The target is the high frequency lysogenization protein HflD homolog from Haemophilus influenzae. Its site is a mostly helical surface where aromatic and aliphatic side chains lie among lysine and arginine, and the binder is a nanobody (VHH). All structures and binding effects described here are computed estimates that only experiments could confirm.

Target sequence: MKNYHDIVLALAGVCQSAKLVHQLATESRADSETFLTALNSLFITQPQRIEDVFGGEVRHLKLGLETLIHQLNAQGDQNLTRYWLSLLALEGKLSKNSDAKQTLGNRISRLKEQEIHYARDSETMLSIMANIYSDIISPLGKKIHILGSPDYLRQELVQNKIRAVLLAGIRSAVLWKQMGGTKWQILFFRRKLLATAKQIYSSIY

Starting nanobody: QLQLVESGGGLVQAGGSMRLSCAASRNINDYYVGWHRQAPGKQRELVAKIDNDESEVADSVKGRFTISRDNTKNTVYLQMNSLKVEDTAVYYCAAVYWKQLQEYWGQGTQVTVSS

Computed backbone of the complex, before any changes:
């Protein structure tokens, strides 16, 4: 049975990662609470409810819900559209590649072991997350072309933050499919997604 | 701008067959294409969909309708068999380019199934 509440929250997670990528690429930094919500989602592998992936509360997805609502209204930045739809396409490739899925699962487990030694947002952890994305996710399909400041995009720390957030975006895309999300909902049934997103967003004060 | 033109509609007796065509003005390899229909007084519904990898028809027409694509002709077909009076509707072709979410719709073609 499809749960549009959970489909929309997962999709908002994907849009949130896309927005964070945009902020990092154009400003070299992003909203710190939202950035941490994205990184932390990688460590939640057996949630009891979808909100657990995002820190236990829908309000942590406020930026993602805003982005999703603008995107579904055809009011959003086209670069953002390309980012989150490309993440969904890459998840589609991942879902059909059992070797990549197993390798990803093993790498996430090893990542979780490292938090004994490093904070989740440390440069070391960001580098590990970025390597997981580059080694496993990026080769599955077309590379996502990131537009922003050349000066910021040359910096290794900015590159690692962007890739870490892209990895979190893939985590949300996997969740979206697990909740019954489909590309056809986005392509031909946007009104239902939009109405649901607005309802959830209005519950945040 | 992508233009879509449907053809092949008309009058057919129940139990009969008909093939609709959706001709695109340019290459549609990267487009997601759907056939929709709208009967008088009813909401428009998706009856078939196709992309480069997969095709699917709605449960209400499973076993009777088939969607196919000829990329060399930039055309998507809807083969309708064992037609019922309930299939009477205006049939629309729609296409969406994934990376932009812009929808393109044809003007529709009438299908009338008589008893």
């Amino acid at each position: 049975m499809k749960n549009y509440h959970d489909i929309v929250l997962a999709l908002a997670g994907v849009c949130q990662s896309a927005k964070l990528v945009h902020q990092l690429a154009t400003e070299s930094r992003a909203d710190s609470e939202t950035f941490l919500t994205a990184l932390n989602s990688l460590f939640i592998t057996q949630p009891q409810r979808i909100e657990d992936v995002f820190g236990g509360e829908v309000r942590h997805l406020k930026l993602g819900l805003e982005t999703l609502i603008h995107q579904l209204n055809a009011q959003g930045d086209q670069n953002l559209t390309r980012y989150w739809l490309s993440l969904l396409a890459l998840e589609g490739k991942l879902s059909k590649n059992s070797d990549a899925k197993q390798t990803l699962g093993n790498r996430i487990s090893r990542l979780k072991e490292q938090e004994i030694h490093y904070a989740r947002d440390s440069e070391t952890m960001l580098s590990i997350m970025a390597n997981i994305y580059s080694d496993i996710i990026s080769p599955l399909g077309k590379k996502i072309h990131i537009l922003g400041s050349p000066d910021y995009l040359r910096q290794e720390l900015v590159q690692n933050k962007i890739r870490a957030v892209l990895l979190a975006g893939i985590r949300s895309a996997v969740l979206w499919k697990q909740m019954g999300g489909t590309k056809w909902q986005i392509l031909f049934f946007r009104r239902k997604l939009l109405a649901t997103a607005k309802q959830i967003y209005s519950s945040i004060y | 701008q992508l233009q879509l033109v449907e053809s092949g509609g008309g009058l057919v007796q129940a139990g009969g067959s008909m093939r609709l065509s959706c001709a695109a003005s340019r290459n549609i390899n990267d487009y997601y294409v759907g056939w929709h229909r709208q009967a008088p007084g009813k909401q428009r519904e998706l009856v078939a969909k196709i992309d480069n990898d997969e095709s699917e028809v709605a449960d209400s027409v499973k076993g009777r309708f088939t969607i196919s694509r000829d990329n060399t002709k930039n055309t998507v077909y809807l083969q309708m068999n064992s037609l019922k009076v309930e299939d009477t509707a205006v049939y629309y072709c729609a296409a969406v380019y994934w990376k932009q979410l812009q929808e393109y719709w044809g003007q529709g073609t009438q299908v009338t199934v008589s008893s």

Numbering is sequential along each chain rather than by an antibody scheme. At the start, the binder's CDR3 lies across target T81, W84, L85 and L88 and the stretch from K183 to R190, which CDR1, CDR2 and the framework also touch. Each mutant is made from, and compared with, the working design, meaning the best so far.

## Mutant 1: I50L/K99M/L101I

In CDR2, I50 grazes target W184. In CDR3, K99 sits near target K142, while L101 rests against target T81, W84, L85 and I186 and hydrogen-bonds through its backbone to R190. The mutant ranks lower, with no reliable pose. Isoleucine branches closer to the backbone than leucine and may fit poorly at 101, but the changes cannot be separated.

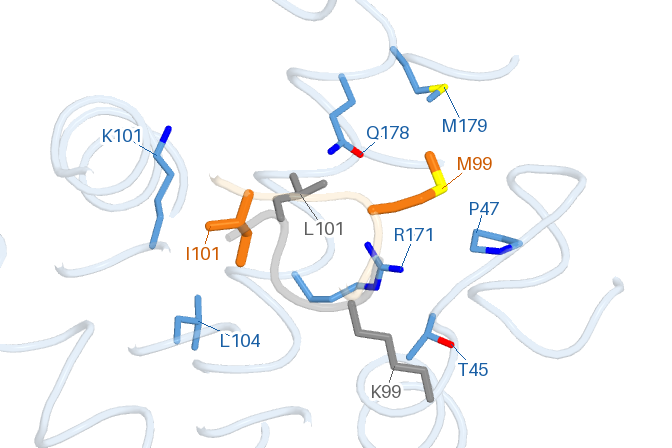
L101I and K99M, with the old binder laid onto the new pose, old side chains in gray, new ones in orange, and target residues including T45, P47, R171 and M179 in blue. Each close-up shows one of several predicted models, with close polar atoms joined by dashes; the text goes by what most predictions agree on, which may be fewer bonds.

## Mutant 2: V33I

V33 in CDR1 lightly touches target W184 and F188. The prediction is about level, and the change is not kept. Isoleucine remains just as peripheral. Elsewhere, binder D51 and D53 gain salt bridges to target K183 and K93, while binder W98 loses some packing, so gains and losses may cancel.

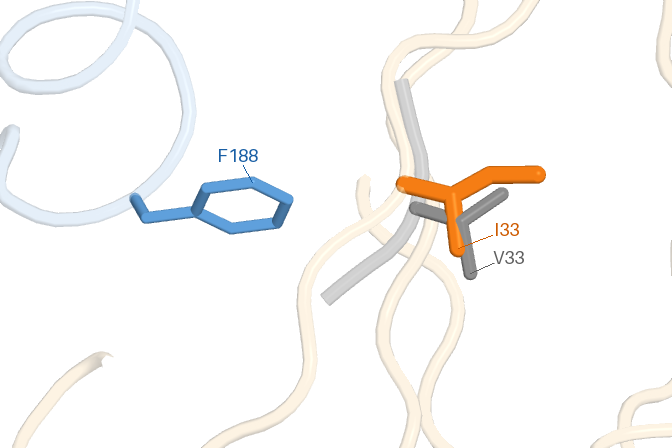
V33I beside target F188.

## Mutant 3: D51H/E54K/K99S

CDR2 residues D51 and E54 brush target W184 and K96, respectively, and binder K99 is near target K142. The combination is computed to be unfavorable and yields no dependable pose. Removing acidic side chains and adding a lysine to CDR2 may suit this basic site poorly.

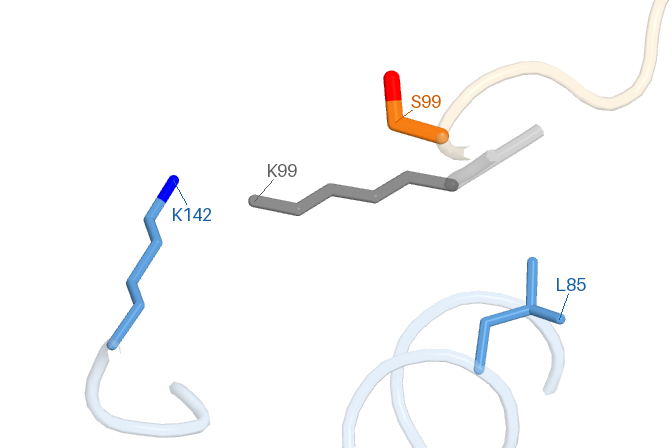
K99S with target L85 and K142.

## Mutant 4: K49V/D51W/W98I

K49 in CDR2 lies against target W184, which binder D51 only skims. W98 in CDR3 hydrogen-bonds to the backbone of target L85 and contacts L85, L88, K183 and L187. This mutant comes out behind and cannot be placed with confidence. Isoleucine lacks both tryptophan's broad ring and its hydrogen-bond donor, a plausible cause, though the CDR2 changes may contribute.

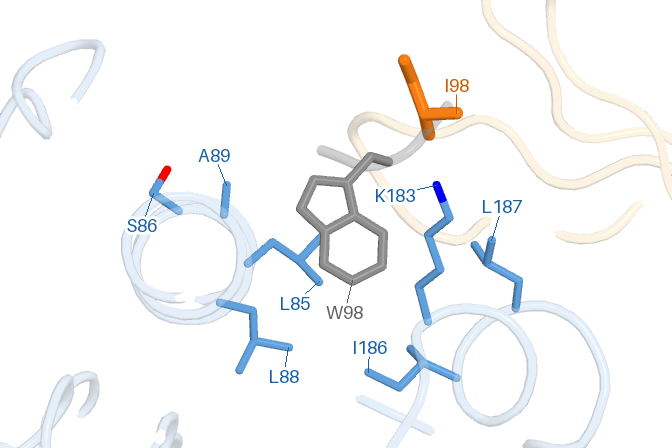
W98I among target L85, L88, K183 and L187.

## Mutant 5: W98I/Q100S/L101Y

Within CDR3, W98 spans target L85 and L187, Q100 grazes target T81 and L85, and L101 nestles against target W84 and I186. The set ranks lower, and its pose is uncertain. Shrinking one well-packed side chain while enlarging another probably spoils the loop's fit.

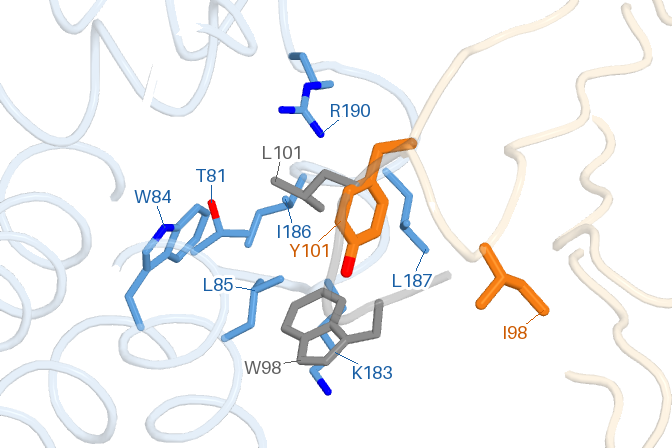
L101Y and W98I with target T81, W84, L85, I186 and L187.

## Mutant 6: V96L

V96 in CDR3 contacts target L187 and F188. On its own, the change is computed to be unfavorable, and no trustworthy pose emerges. Leucine is also hydrophobic, so its longer reach or different branching is the likely problem.

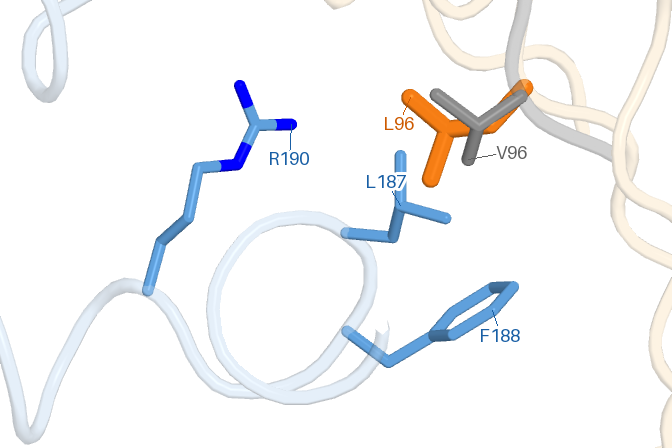
V96L near target L187, F188 and R190.

## Mutant 7: V33I/D51G/K99G

Binder V33 and D51 sit at the edge of target W184, with V33 also near target F188. Binder K99 places a positive charge close to target K142. The mutant comes out ahead in the prediction and becomes the working design.

The new residues make only light contact, but binder E54 now forms a salt bridge with target K183 and leans on W184, while binder L101 loses its packing against target T81. The glycines may relieve charge repulsion at 99 and let the loops settle. V33I alone was neutral, which points toward them without singling out either.

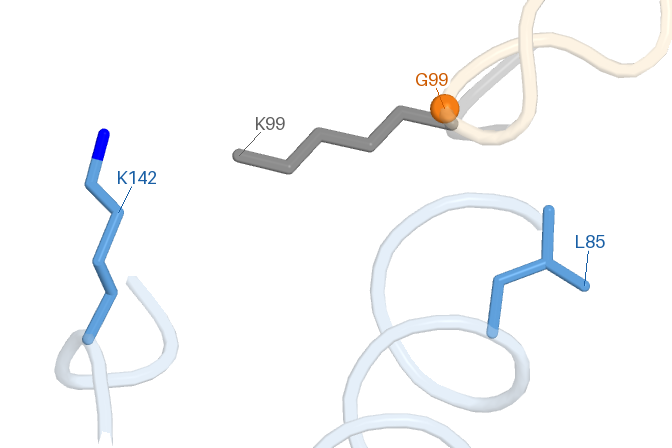
K99G with target L85 and K142.

## Mutant 8: S55A

S55 in CDR2 has no lasting contact with the target. The mutant ranks about the same and is not adopted. Alanine stays out of contact too. Binder E54 loses its salt bridge, and binder L101 trades target W84 and I186 for T81, suggesting that these contacts can shift at little cost.

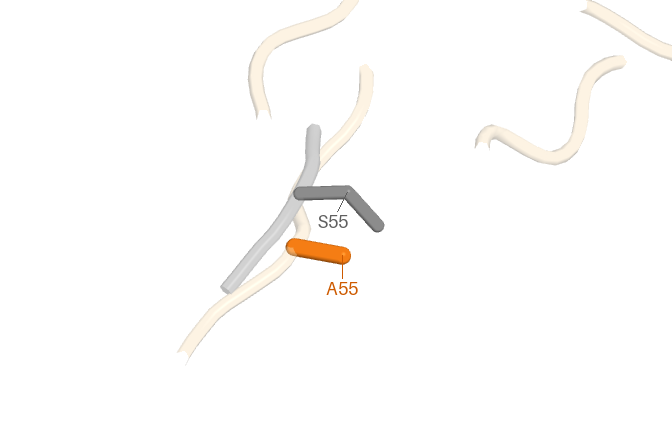
S55A, with no target residue close enough to draw.

## Mutant 9: G99K/Q100V/Q102R

In CDR3, G99 and Q100 skim target T81 and L85, with Q100 also near target Q78. Binder Q102 makes no steady contact. Together the changes rank lower. K99 now grazes target R82, R102 grazes target Q78, and the salt bridge from binder E54 is lost. Returning a lysine to basic surroundings may explain the result, although it is not tested alone.

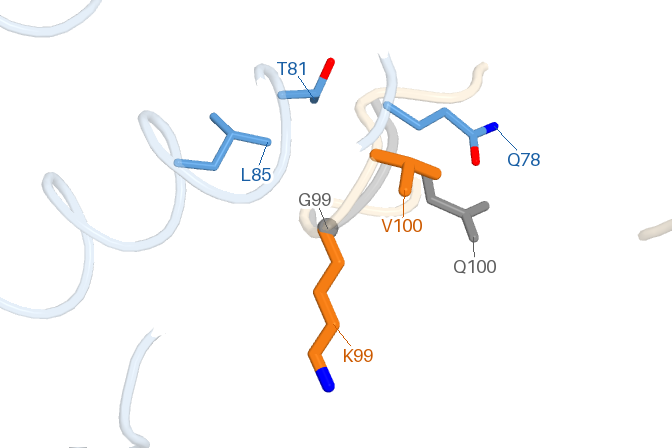
G99K and Q100V beside target Q78, T81 and L85.

## Mutant 10: G34L/K49L/W98I

G34 in CDR1 just reaches target F188, and binder K49 rests on target W184. Binder W98 holds its hydrogen bond to target L85 and its packing, now including target I186. The mutant comes out far behind, without a credible pose. Losing the tryptophan is again suspect, and leucine at 34 may add crowding.

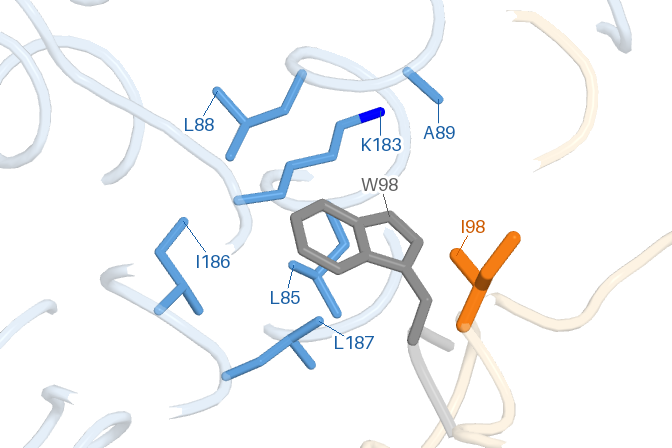
W98I among target L85, L88, K183, I186 and L187.

## Mutant 11: V57A/Q100S/Q102R

Neither V57 in CDR2 nor Q102 in CDR3 touches the target consistently, while Q100 brushes target Q78, T81 and L85. The combination is computed to be favorable and is carried forward. S100 still skims target T81 and L85, and A57 and R102 stay out of steady contact, so the contacts do not explain the gain. Q100S and Q102R each appeared in a lower-ranked mutant, a reminder that a group's outcome does not judge every member.

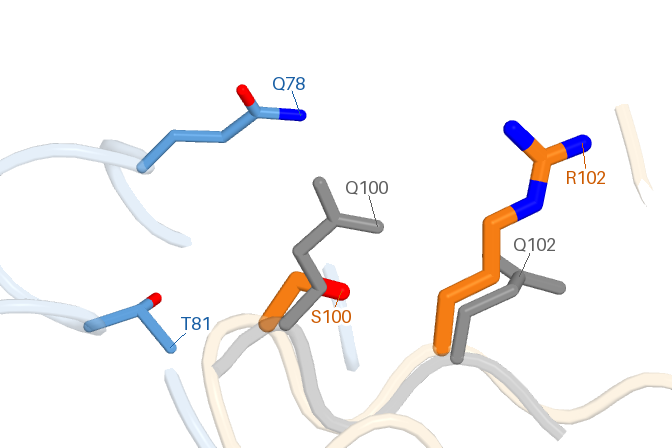
Q100S and Q102R with target Q78 and T81.

## Mutant 12: Y97R

Y97 lies in CDR3 between V96 and W98 but has no stable target contact. This mutant ranks slightly higher and becomes the working design. Arginine makes no stable contact either, and binder V96 loses its packing against target F188. Nothing at the interface accounts for the small gain.

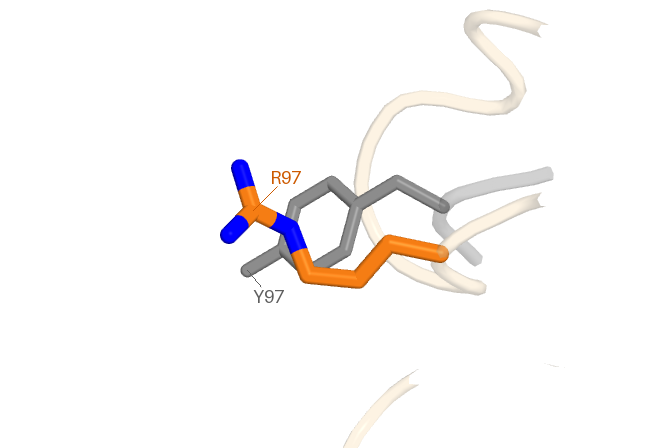
Y97R, with no target residue near enough to show.

## Mutant 13: L101Y

Binder L101 fits among target T81, W84, L85 and I186, with its backbone hydrogen-bonded to target R190. The change is computed to be strongly unfavorable, leaving no reliable pose. This hydrophobic recess probably cannot accommodate a larger, rigid ring with a polar tip. A need for leucine's shape would also fit mutants 1 and 5.

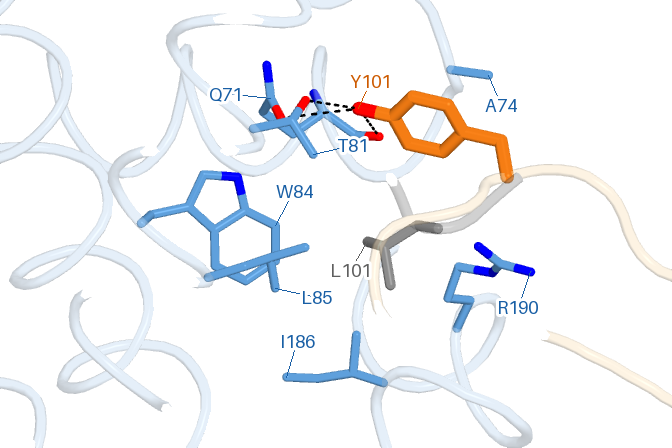
L101Y among target T81, W84, L85, I186 and R190.

## Mutant 14: E54K/G99S/S100N

Binder E54 pairs with target K183 and lies against W184, while binder G99 and S100 lightly touch the helix bearing target T81 and L85. The mutant comes out behind. K54 keeps the W184 contact but cannot form the salt bridge. Binder Y32 also loses its packing against K183, and binder W98 its hydrogen bond. Charge reversal is a plausible cause, though replacing the flexible glycine next to W98 may matter too.

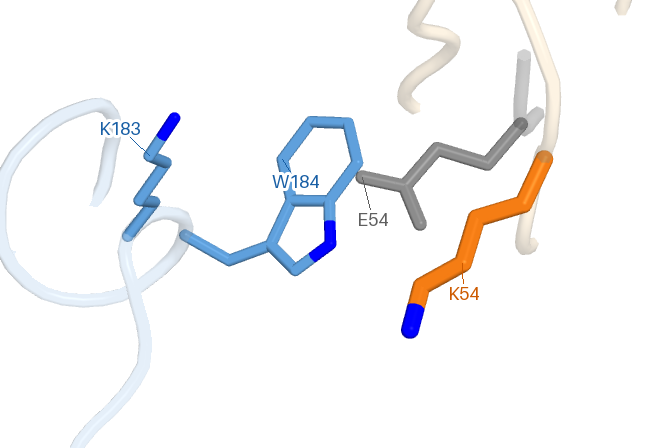
E54K beside target K183 and W184.

## Mutant 15: Y32L/K49A/E103Q

Y32 in CDR1 covers target K183, W184 and L187, and binder K49 also meets W184. E103 in CDR3 forms a salt bridge with target R190. The set ranks far lower.

L32 retains only target L187, A49 still touches W184, and Q103 exchanges the salt bridge for a hydrogen bond to the L187 backbone. Binder E54 loses its salt bridge as well. New contacts, including a salt bridge from binder D53 to target K96, apparently cannot offset the lost aromatic surface and charge pairing.

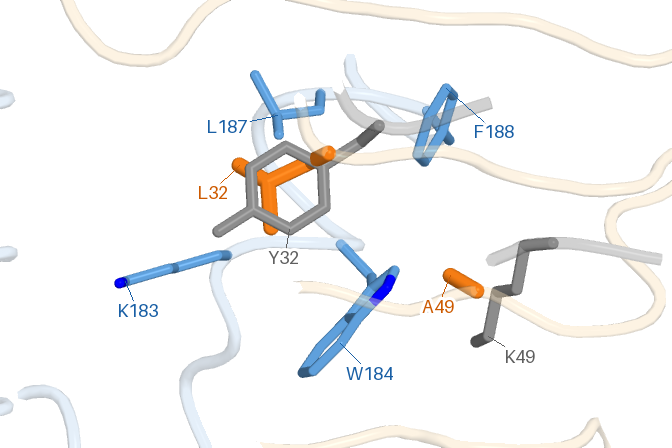
Y32L and K49A with target K183, W184, L187 and F188.

## Mutant 16: K49F/I50L/W98M

Binder K49 rests on target W184, with binder I50 at its margin. Binder W98 sits between target L85 and L187, hydrogen-bonded to the L85 backbone. The mutant comes out far behind in the prediction, with no convincing pose. Methionine, like isoleucine, supplies neither the ring nor the hydrogen bond, though the CDR2 changes may share the blame.

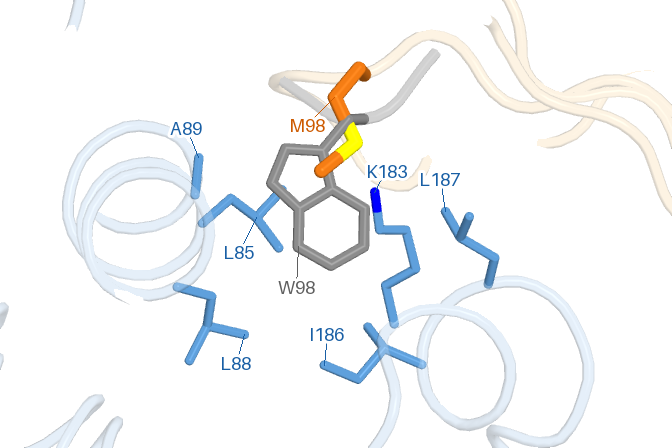
W98M among target L85, L88, K183, I186 and L187.

## The resulting design

The best design is mutant 12, which carries V33I/D51G/V57A/Y97R/K99G/Q100S/Q102R. It ranks far higher than the start, and its predicted interface is moderately confident.

Final nanobody: QLQLVESGGGLVQAGGSMRLSCAASRNINDYYIGWHRQAPGKQRELVAKIGNDESEAADSVKGRFTISRDNTKNTVYLQMNSLKVEDTAVYYCAAVRWGSLREYWGQGTQVTVSS

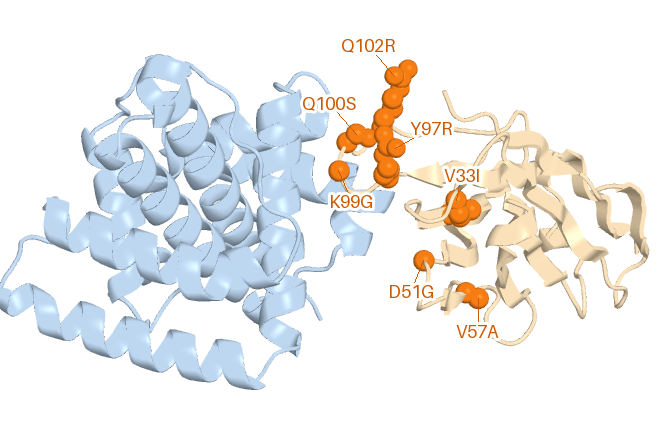
The final complex, with the target in pale blue, the binder in pale orange and side chains that differ from the start as orange spheres.

## What this target wants

The predictions favor a closely fitted hydrophobic CDR3: tryptophan at 98 to pack and hydrogen-bond at target L85, leucine at 101 against target W84 and I186, and compact valine at 96 on target L187. Single changes support positions 96 and 101, whereas W98 is only ever replaced alongside other residues.

Around that core, they favor aromatic Y32 and the long side chain of K49 on target W184, with framework L46 against target F188 and F189. Acidic E54 and E103 complement target K183 and R190. These preferences rest on contacts and grouped changes, and L46 is never varied.

The predicted gains come from changing residues with little or no direct contact, in sets that include glycine at binder positions 51 and 99. The predictions argue against enlarging 96 or 101, giving up the rings at 32 and 98, removing the acids at 54 and 103, or placing lysine at 54 or 99 near the target's own positive charges.